Scientist: The target is a DUF523 domain-containing protein from Spirochaetales: MKKDTLVISACLAGSCCRYDGSSAPLSCLNELAEVFELIALCPEQLGGLPSPRPCAELVAGRVLTKDGSDLTEAFLKGARTSLSLARAQGCRAALLMERSPSCGSTCVYDGTFSGTLVEGEGIFASLLREQGFSLYTPKTIDALMKASTALCGSGPR

The starting design is a 65-residue minibinder: QFTLEEVKAAAEKSGDEENFDIGYEILKALGKDFVRENPESTFKILEEPGLREYAEELIQAFLNQ

The two are predicted to dock like this:
């Protein structure tokens, strides 16, 4: 029968779309694909940013590179487009890469370009949470899988 | 009918390569079945990042590959 859709950060699905041109594929990607119809999105690419690209961090509500380039509008464009894609496919949950100024949902870099993390959310993660999405990270995949059992297979017969 | 390579070349010639890349990523994320079944929604989504000039050609090329 029809699987529920899940937004997943494209790098977690194996796409080489991270700022340094790498990917970060999940070892359990096949198991996720058996349960969910995966929608692999990179909000930074959907905002027009290349891969590779300079590192960016959140600074007082803006997304800046170390040299001071302001990427905020590209991040917002990508986040809004990504939300539209998720909504068009009836999606209500996302599995997002940590620390990213787009996808980070528990922590982000603090804007000092020093490798220091703070609690916070990236632009896309914050938008999704405002819209009522359930957000997961690689560290909370077990919770995602439990929720998928409740969402997909919990309905009465 | 245009291939993806032809649409990309036209976009590059017009200075719109960024919009082509974004549009292609959108179509890949939606998938051929969604695009084929939901043309109006697809156009709306493509308009959000500002891709208007090549949307029909891009959709046609994507579906035909």

How does it sit?

Colleague: Mainly on its second helix. Binder Glu18 and Ile22 meet target Gly48, with Ile22 also against target Leu46. Binder Ile26, Ala29, Leu30 and Ile45 surround target Leu85, and binder Phe34 rests on target Ala88. All structures and outcomes here are computed, with no measurements behind them.

Scientist: With Phe2Leu, Phe43Arg and Glu48Ile in the binder, is binding stronger or weaker?

Colleague: Predicted weaker, with no reliable pose. Only Glu48, in helix 4, has a steady contact beforehand, a hydrogen bond to target Ser84. Isoleucine's side chain cannot supply that, though any of the mutations could contribute.

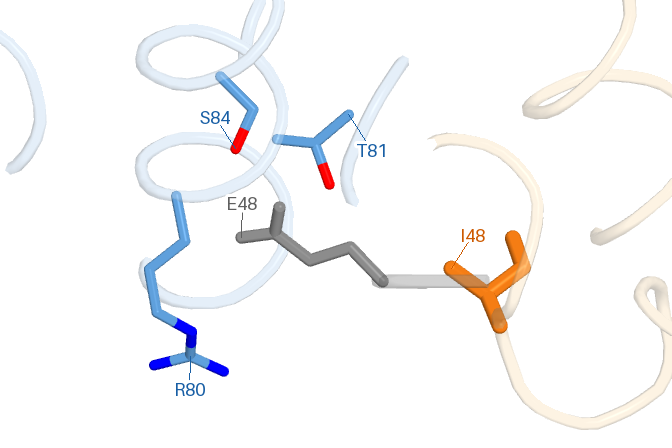
Glu48Ile overlaid on the earlier pose near target Arg80, Thr81 and Ser84, with the old side chain gray, the new orange and target residues blue. These views use one predicted model apiece and draw its polar contacts as dashes; only those that persist from model to model count as bonds in the text.

Scientist: Ile22Pro: good idea or bad idea for binding?

Colleague: Bad idea; predicted binding drops. Isoleucine lies against target Leu46 and Gly48, while the proline variant has no clear placement. Proline lacks a backbone NH and probably disrupts helix 2.

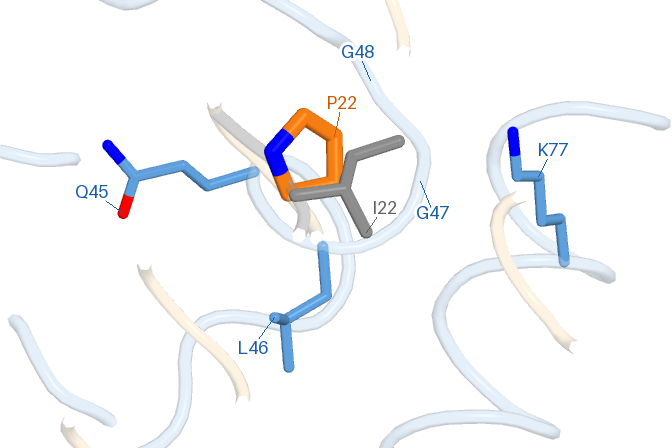
Ile22Pro beside target Leu46 and Gly48.

Scientist: Do Glu18Pro, Arg52Lys and Tyr54Met together hurt or help?

Colleague: Neither, as modelled, so they are not kept. Position 18 loses its contact with target Gly48, which seems dispensable. The helix 5 positions make no lasting contact either way.

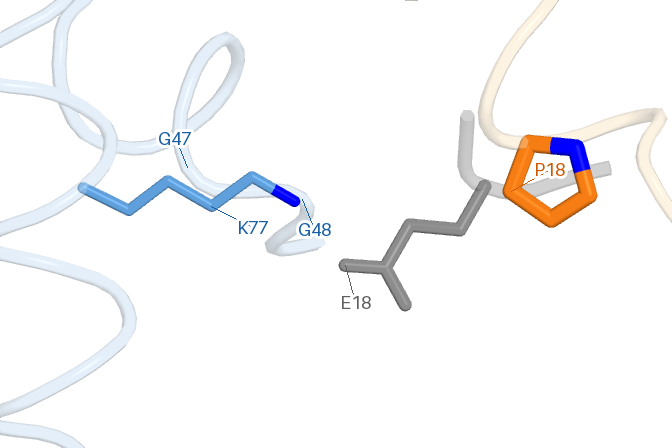
Glu18Pro near target Gly47, Gly48 and Lys77.

Scientist: Would you expect Glu48Lys to loosen the hold?

Colleague: Yes, the predicted hold loosens. Glutamate's hydrogen bond to target Ser84 gives way to an uncertain pose. Nearby target Lys77 and Arg80 may repel the new positive charge.

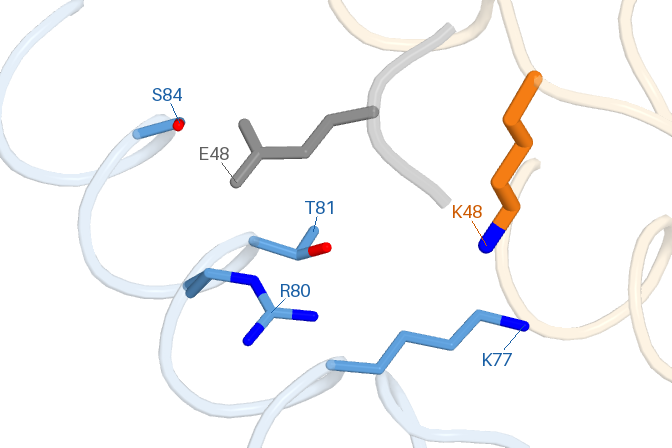
Glu48Lys overlaid on the earlier pose near target Lys77, Arg80 and Ser84.

Scientist: Should Leu30Val count as a gain-of-binding variant?

Colleague: No, it is predicted to lose binding, and its docking is unclear. Leucine reaches target Leu85; valine, shorter and less suited to helices, may fall short.

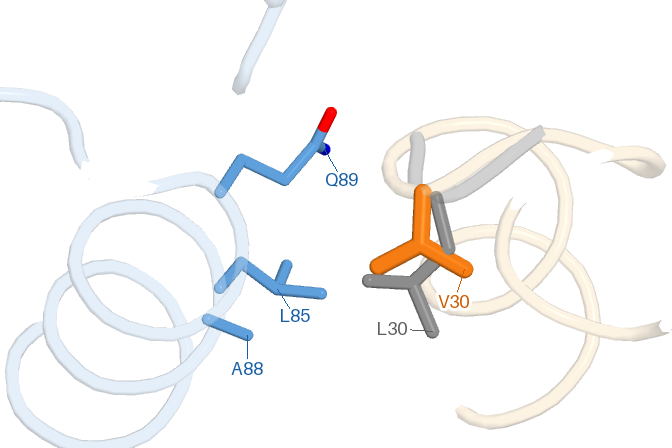
Leu30Val overlaid on the earlier pose by target Leu85, Ala88 and Gln89.

Scientist: Is complex formation favoured or disfavoured by Glu25Met?

Colleague: Favoured in the prediction, making this variant the incumbent, the design we build on. From helix 2, glutamate only grazes target Leu46, whereas methionine settles against it and target Gln45. A flexible nonpolar chain probably suits that leucine better. The gain comes despite binder Ala29 leaving target Leu85 and binder Pro49 losing a backbone hydrogen bond to target Lys77.

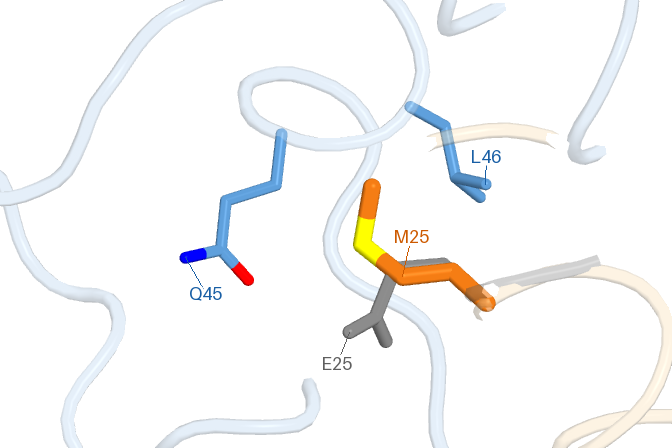
Glu25Met beside target Gln45 and Leu46.

Scientist: Pick the word for binding once Pro49Ala is added: stronger or weaker?

Colleague: Stronger, as computed, and this becomes the incumbent. Both residues merely brush target Lys77 and Thr81. Binder Glu18 loses a salt bridge to target Lys77, and binder Glu48 its bond to target Ser84, so contacts don't explain the gain. Perhaps alanine steadies helix 4.

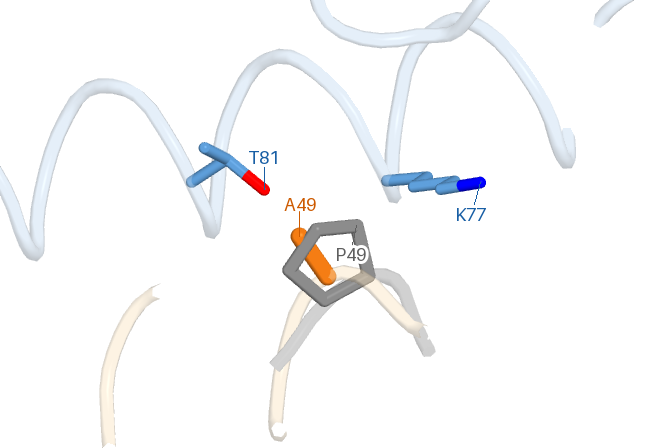
Pro49Ala near target Lys77 and Thr81.

Scientist: Is Ile26Tyr a good idea or a bad one?

Colleague: Bad; predicted affinity falls far below the incumbent's. Isoleucine fits against target Thr81 and Leu85, and tyrosine leaves no dependable pose. Its ring is probably too bulky here.

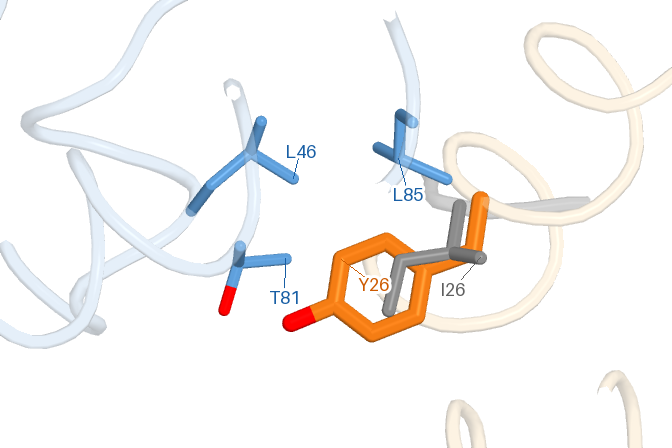
Ile26Tyr among target Leu46, Thr81 and Leu85.

Scientist: Say whether Ile22Val, Met25Lys and Ile45Asp together hurt or help.

Colleague: They hurt predicted binding badly, leaving the pose unresolved. Binder Ile22 and Met25 normally cover target Leu46, and binder Ile45, in helix 4, meets target Leu85. Placing charges against leucines is plausibly costly, but no mutation is isolated.

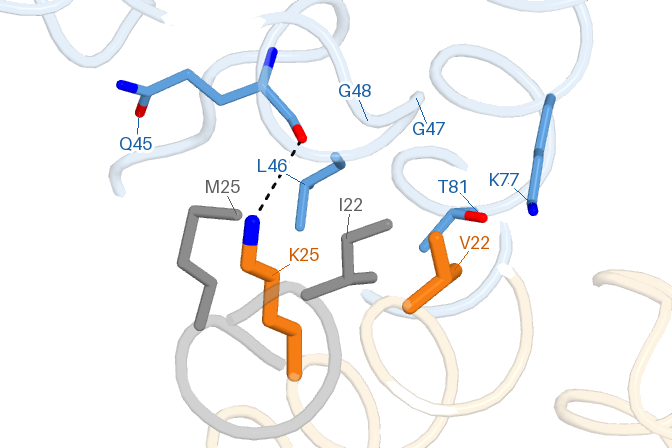
Ile22Val and Met25Lys near target Gln45, Leu46 and Gly48.

Scientist: Would Glu48Ile alone loosen the incumbent's hold?

Colleague: Yes, the modelled hold loosens greatly. Glutamate here only skims target Ser84, and isoleucine skims target Thr81 and Ser84. Such faint contacts don't account for so large a loss.

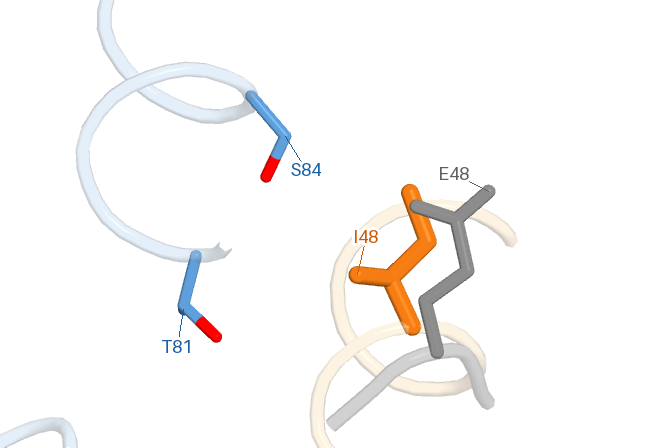
Glu48Ile beside target Thr81 and Ser84.

Scientist: Is Leu30Tyr a gain-of-binding mutation?

Colleague: No, a large loss is predicted. Leucine nestles against target Leu85 and Gln89, while the tyrosine variant docks nowhere convincingly. Since valine also loses, this spot seems to need leucine's shape.

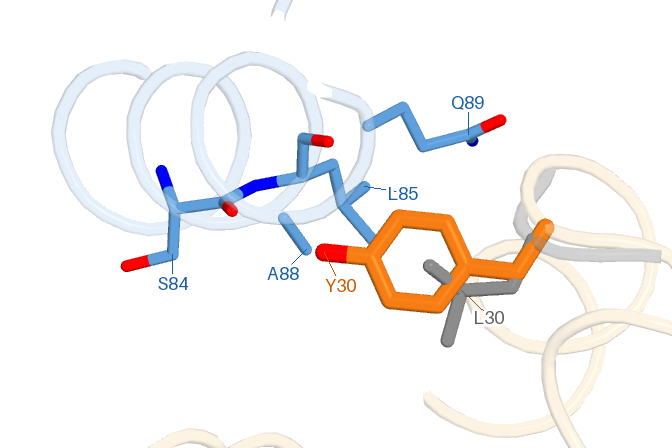
Leu30Tyr overlaid on the earlier pose by target Leu85 and Gln89.

Scientist: Do Phe2Leu, Glu18Pro and Ile22Ala favour or disfavour the complex?

Colleague: They strongly disfavour it, as computed. Positions 18 and 22 let go of target Gly48, although alanine keeps target Leu46; position 2, in a loop, stays uninvolved. Binder Leu30 also loses target Gln89. Binder Asn19 gains a hydrogen bond to target Gln45's backbone and binder Met25 reaches target Leu41 and Cys42, apparently without compensating.

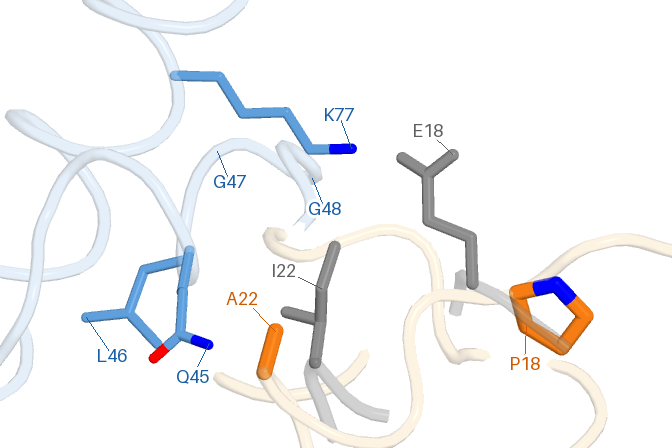
Ile22Ala and Glu18Pro near target Leu46 and Gly48.

Scientist: Stronger or weaker with Ile22Ala, Ser41Glu and Leu46Phe in the binder?

Colleague: Much stronger by prediction, so this is the new incumbent. Binder Ala22 keeps target Leu46 but leaves target Gly48, binder Glu41 newly grazes target Ala88, and binder position 46, also in helix 4, still has no steady partner. Binder Glu18, Asp21 and Met25 gain target Pro50, Gln45 and Leu41 respectively, while binder Leu30 loses its packing against target Gln89. Alanine may let helix 2 settle differently, but the previous variant has it too, so no single mutation earns the credit.

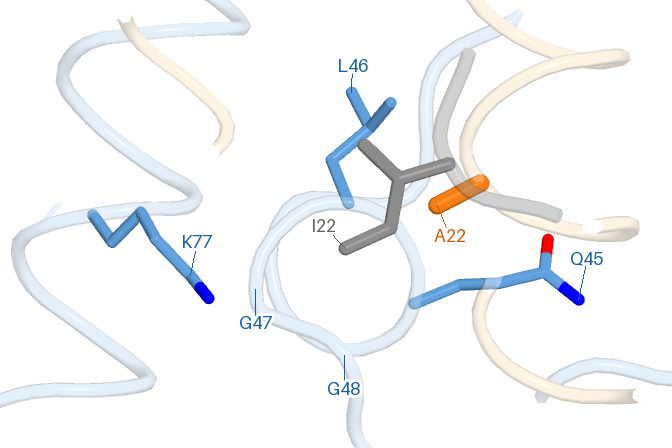
Ile22Ala beside target Gln45, Leu46 and Gly48.

Scientist: Glu18Pro, Pro39Arg and Glu48Ile: good idea or bad?

Colleague: Neither, really; predicted binding holds steady and the incumbent stays. Position 18 still meets target Pro50, and position 39, in helix 4, remains unengaged. Position 48 trades its restored bond to target Ser84 for packing against target Arg80 and Thr81, and binder Ile45 gains target Ser84. That packing may explain why Glu48Ile is tolerated here.

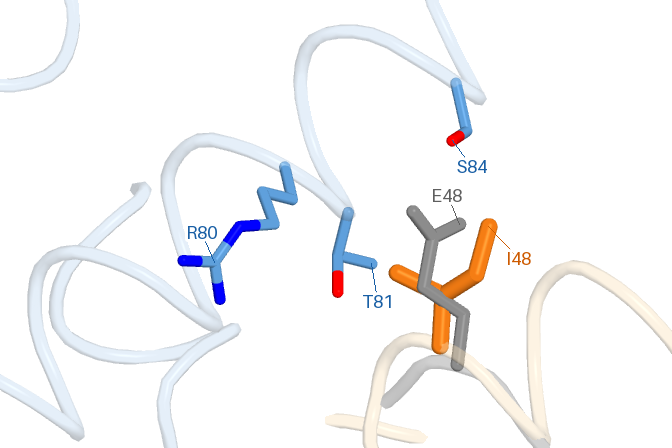
Glu48Ile near target Arg80, Thr81 and Ser84.

Scientist: Does combining Glu18Trp, Ile26Val and Glu48His help or hurt?

Colleague: It hurts severely in the prediction. Tryptophan spreads from target Pro50 to target Cys17, Gln45, Leu49 and Ser51, adding hydrogen bonds. Histidine swaps target Ser84 for target Lys77 and Thr81, bonding to the latter. Valine keeps target Leu85 but loses target Leu46 and Thr81, and binder Asp21 leaves target Gln45. Extra contacts at the edge may be no substitute for central packing.

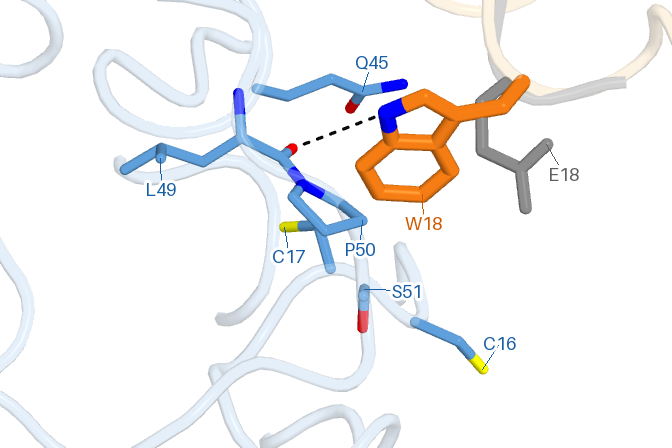
Glu18Trp near target Cys17, Gln45, Leu49 and Pro50, with the old binder overlaid on the new pose.

Scientist: Would you expect Glu18Pro, Pro39Arg and Glu57Ser to loosen the hold?

Colleague: No, the expected hold is about the same, and the incumbent remains. Proline preserves the contact with target Pro50, while position 39 and helix 5's position 57 engage nothing consistently, before or after.

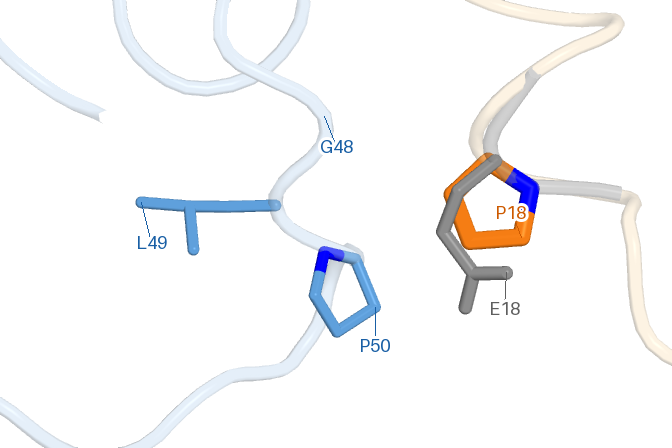
Glu18Pro beside target Gly48, Leu49 and Pro50.

Scientist: Do Ala29Arg, Phe34Thr and Glu48Asp make a gain-of-binding variant?

Colleague: No, computed binding falls sharply, with no trustworthy pose. Binder Ala29 sits against target Leu85 and bonds through its backbone to target Gln89, so arginine may crowd it. Threonine removes helix 3's ring from target Ala88, and aspartate may not reach target Ser84. Their effects cannot be separated.

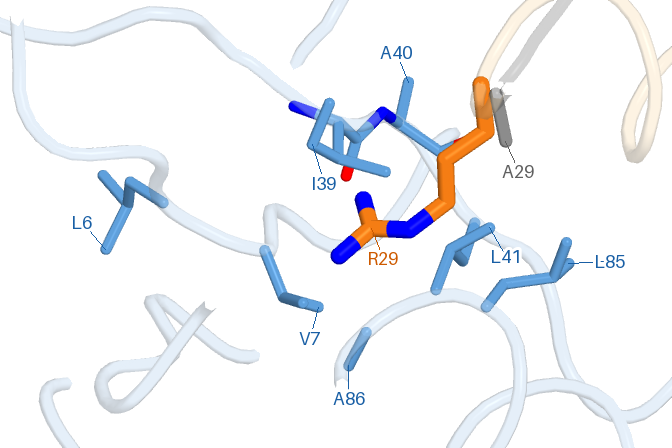
Ala29Arg overlaid on the earlier pose near target Ile39, Leu41 and Leu85.

Scientist: Which design comes out best?

Colleague: The one carrying Glu25Met, Pro49Ala, Ile22Ala, Ser41Glu and Leu46Phe. Its interface is confidently modelled, and its predicted binding far exceeds the starting design's: QFTLEEVKAAAEKSGDEENFDAGYMILKALGKDFVRENPEETFKIFEEAGLREYAEELIQAFLNQ

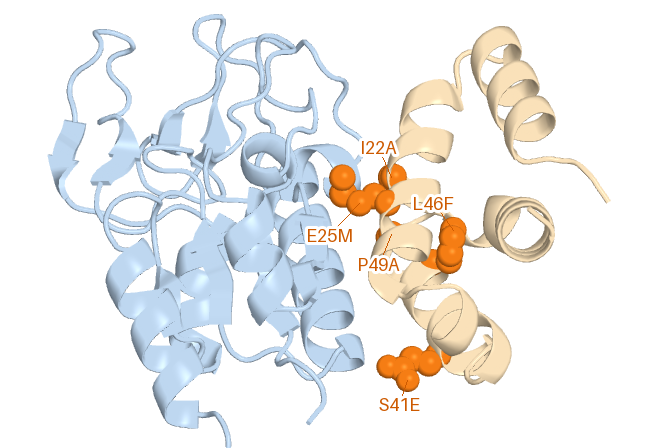
The final complex, target pale blue and binder pale orange, with side chains that differ from the start as orange spheres.

Scientist: So what does this target want from a binder?

Colleague: The predictions favour closely fitted nonpolar side chains over target Leu46 and Leu85. On the binder, that means methionine at 25, isoleucine at 26 and leucine at 30, supported by Ala29, Phe34 and Ile45, though those three are only tested in combinations. Alanine is preferred to proline at 49, where it ends up against target Thr81. Alanine at 22 does well alongside binder Glu41 and Phe46. Glutamate is the safest choice at 48, facing target Ser84, while position 18 can tolerate proline.

They argue against proline at 22, tyrosine at 26 or 30, valine at 30 and lysine at 48. Less certainly, they discourage charges against the target's leucines and giving up central packing for more contacts at the edge.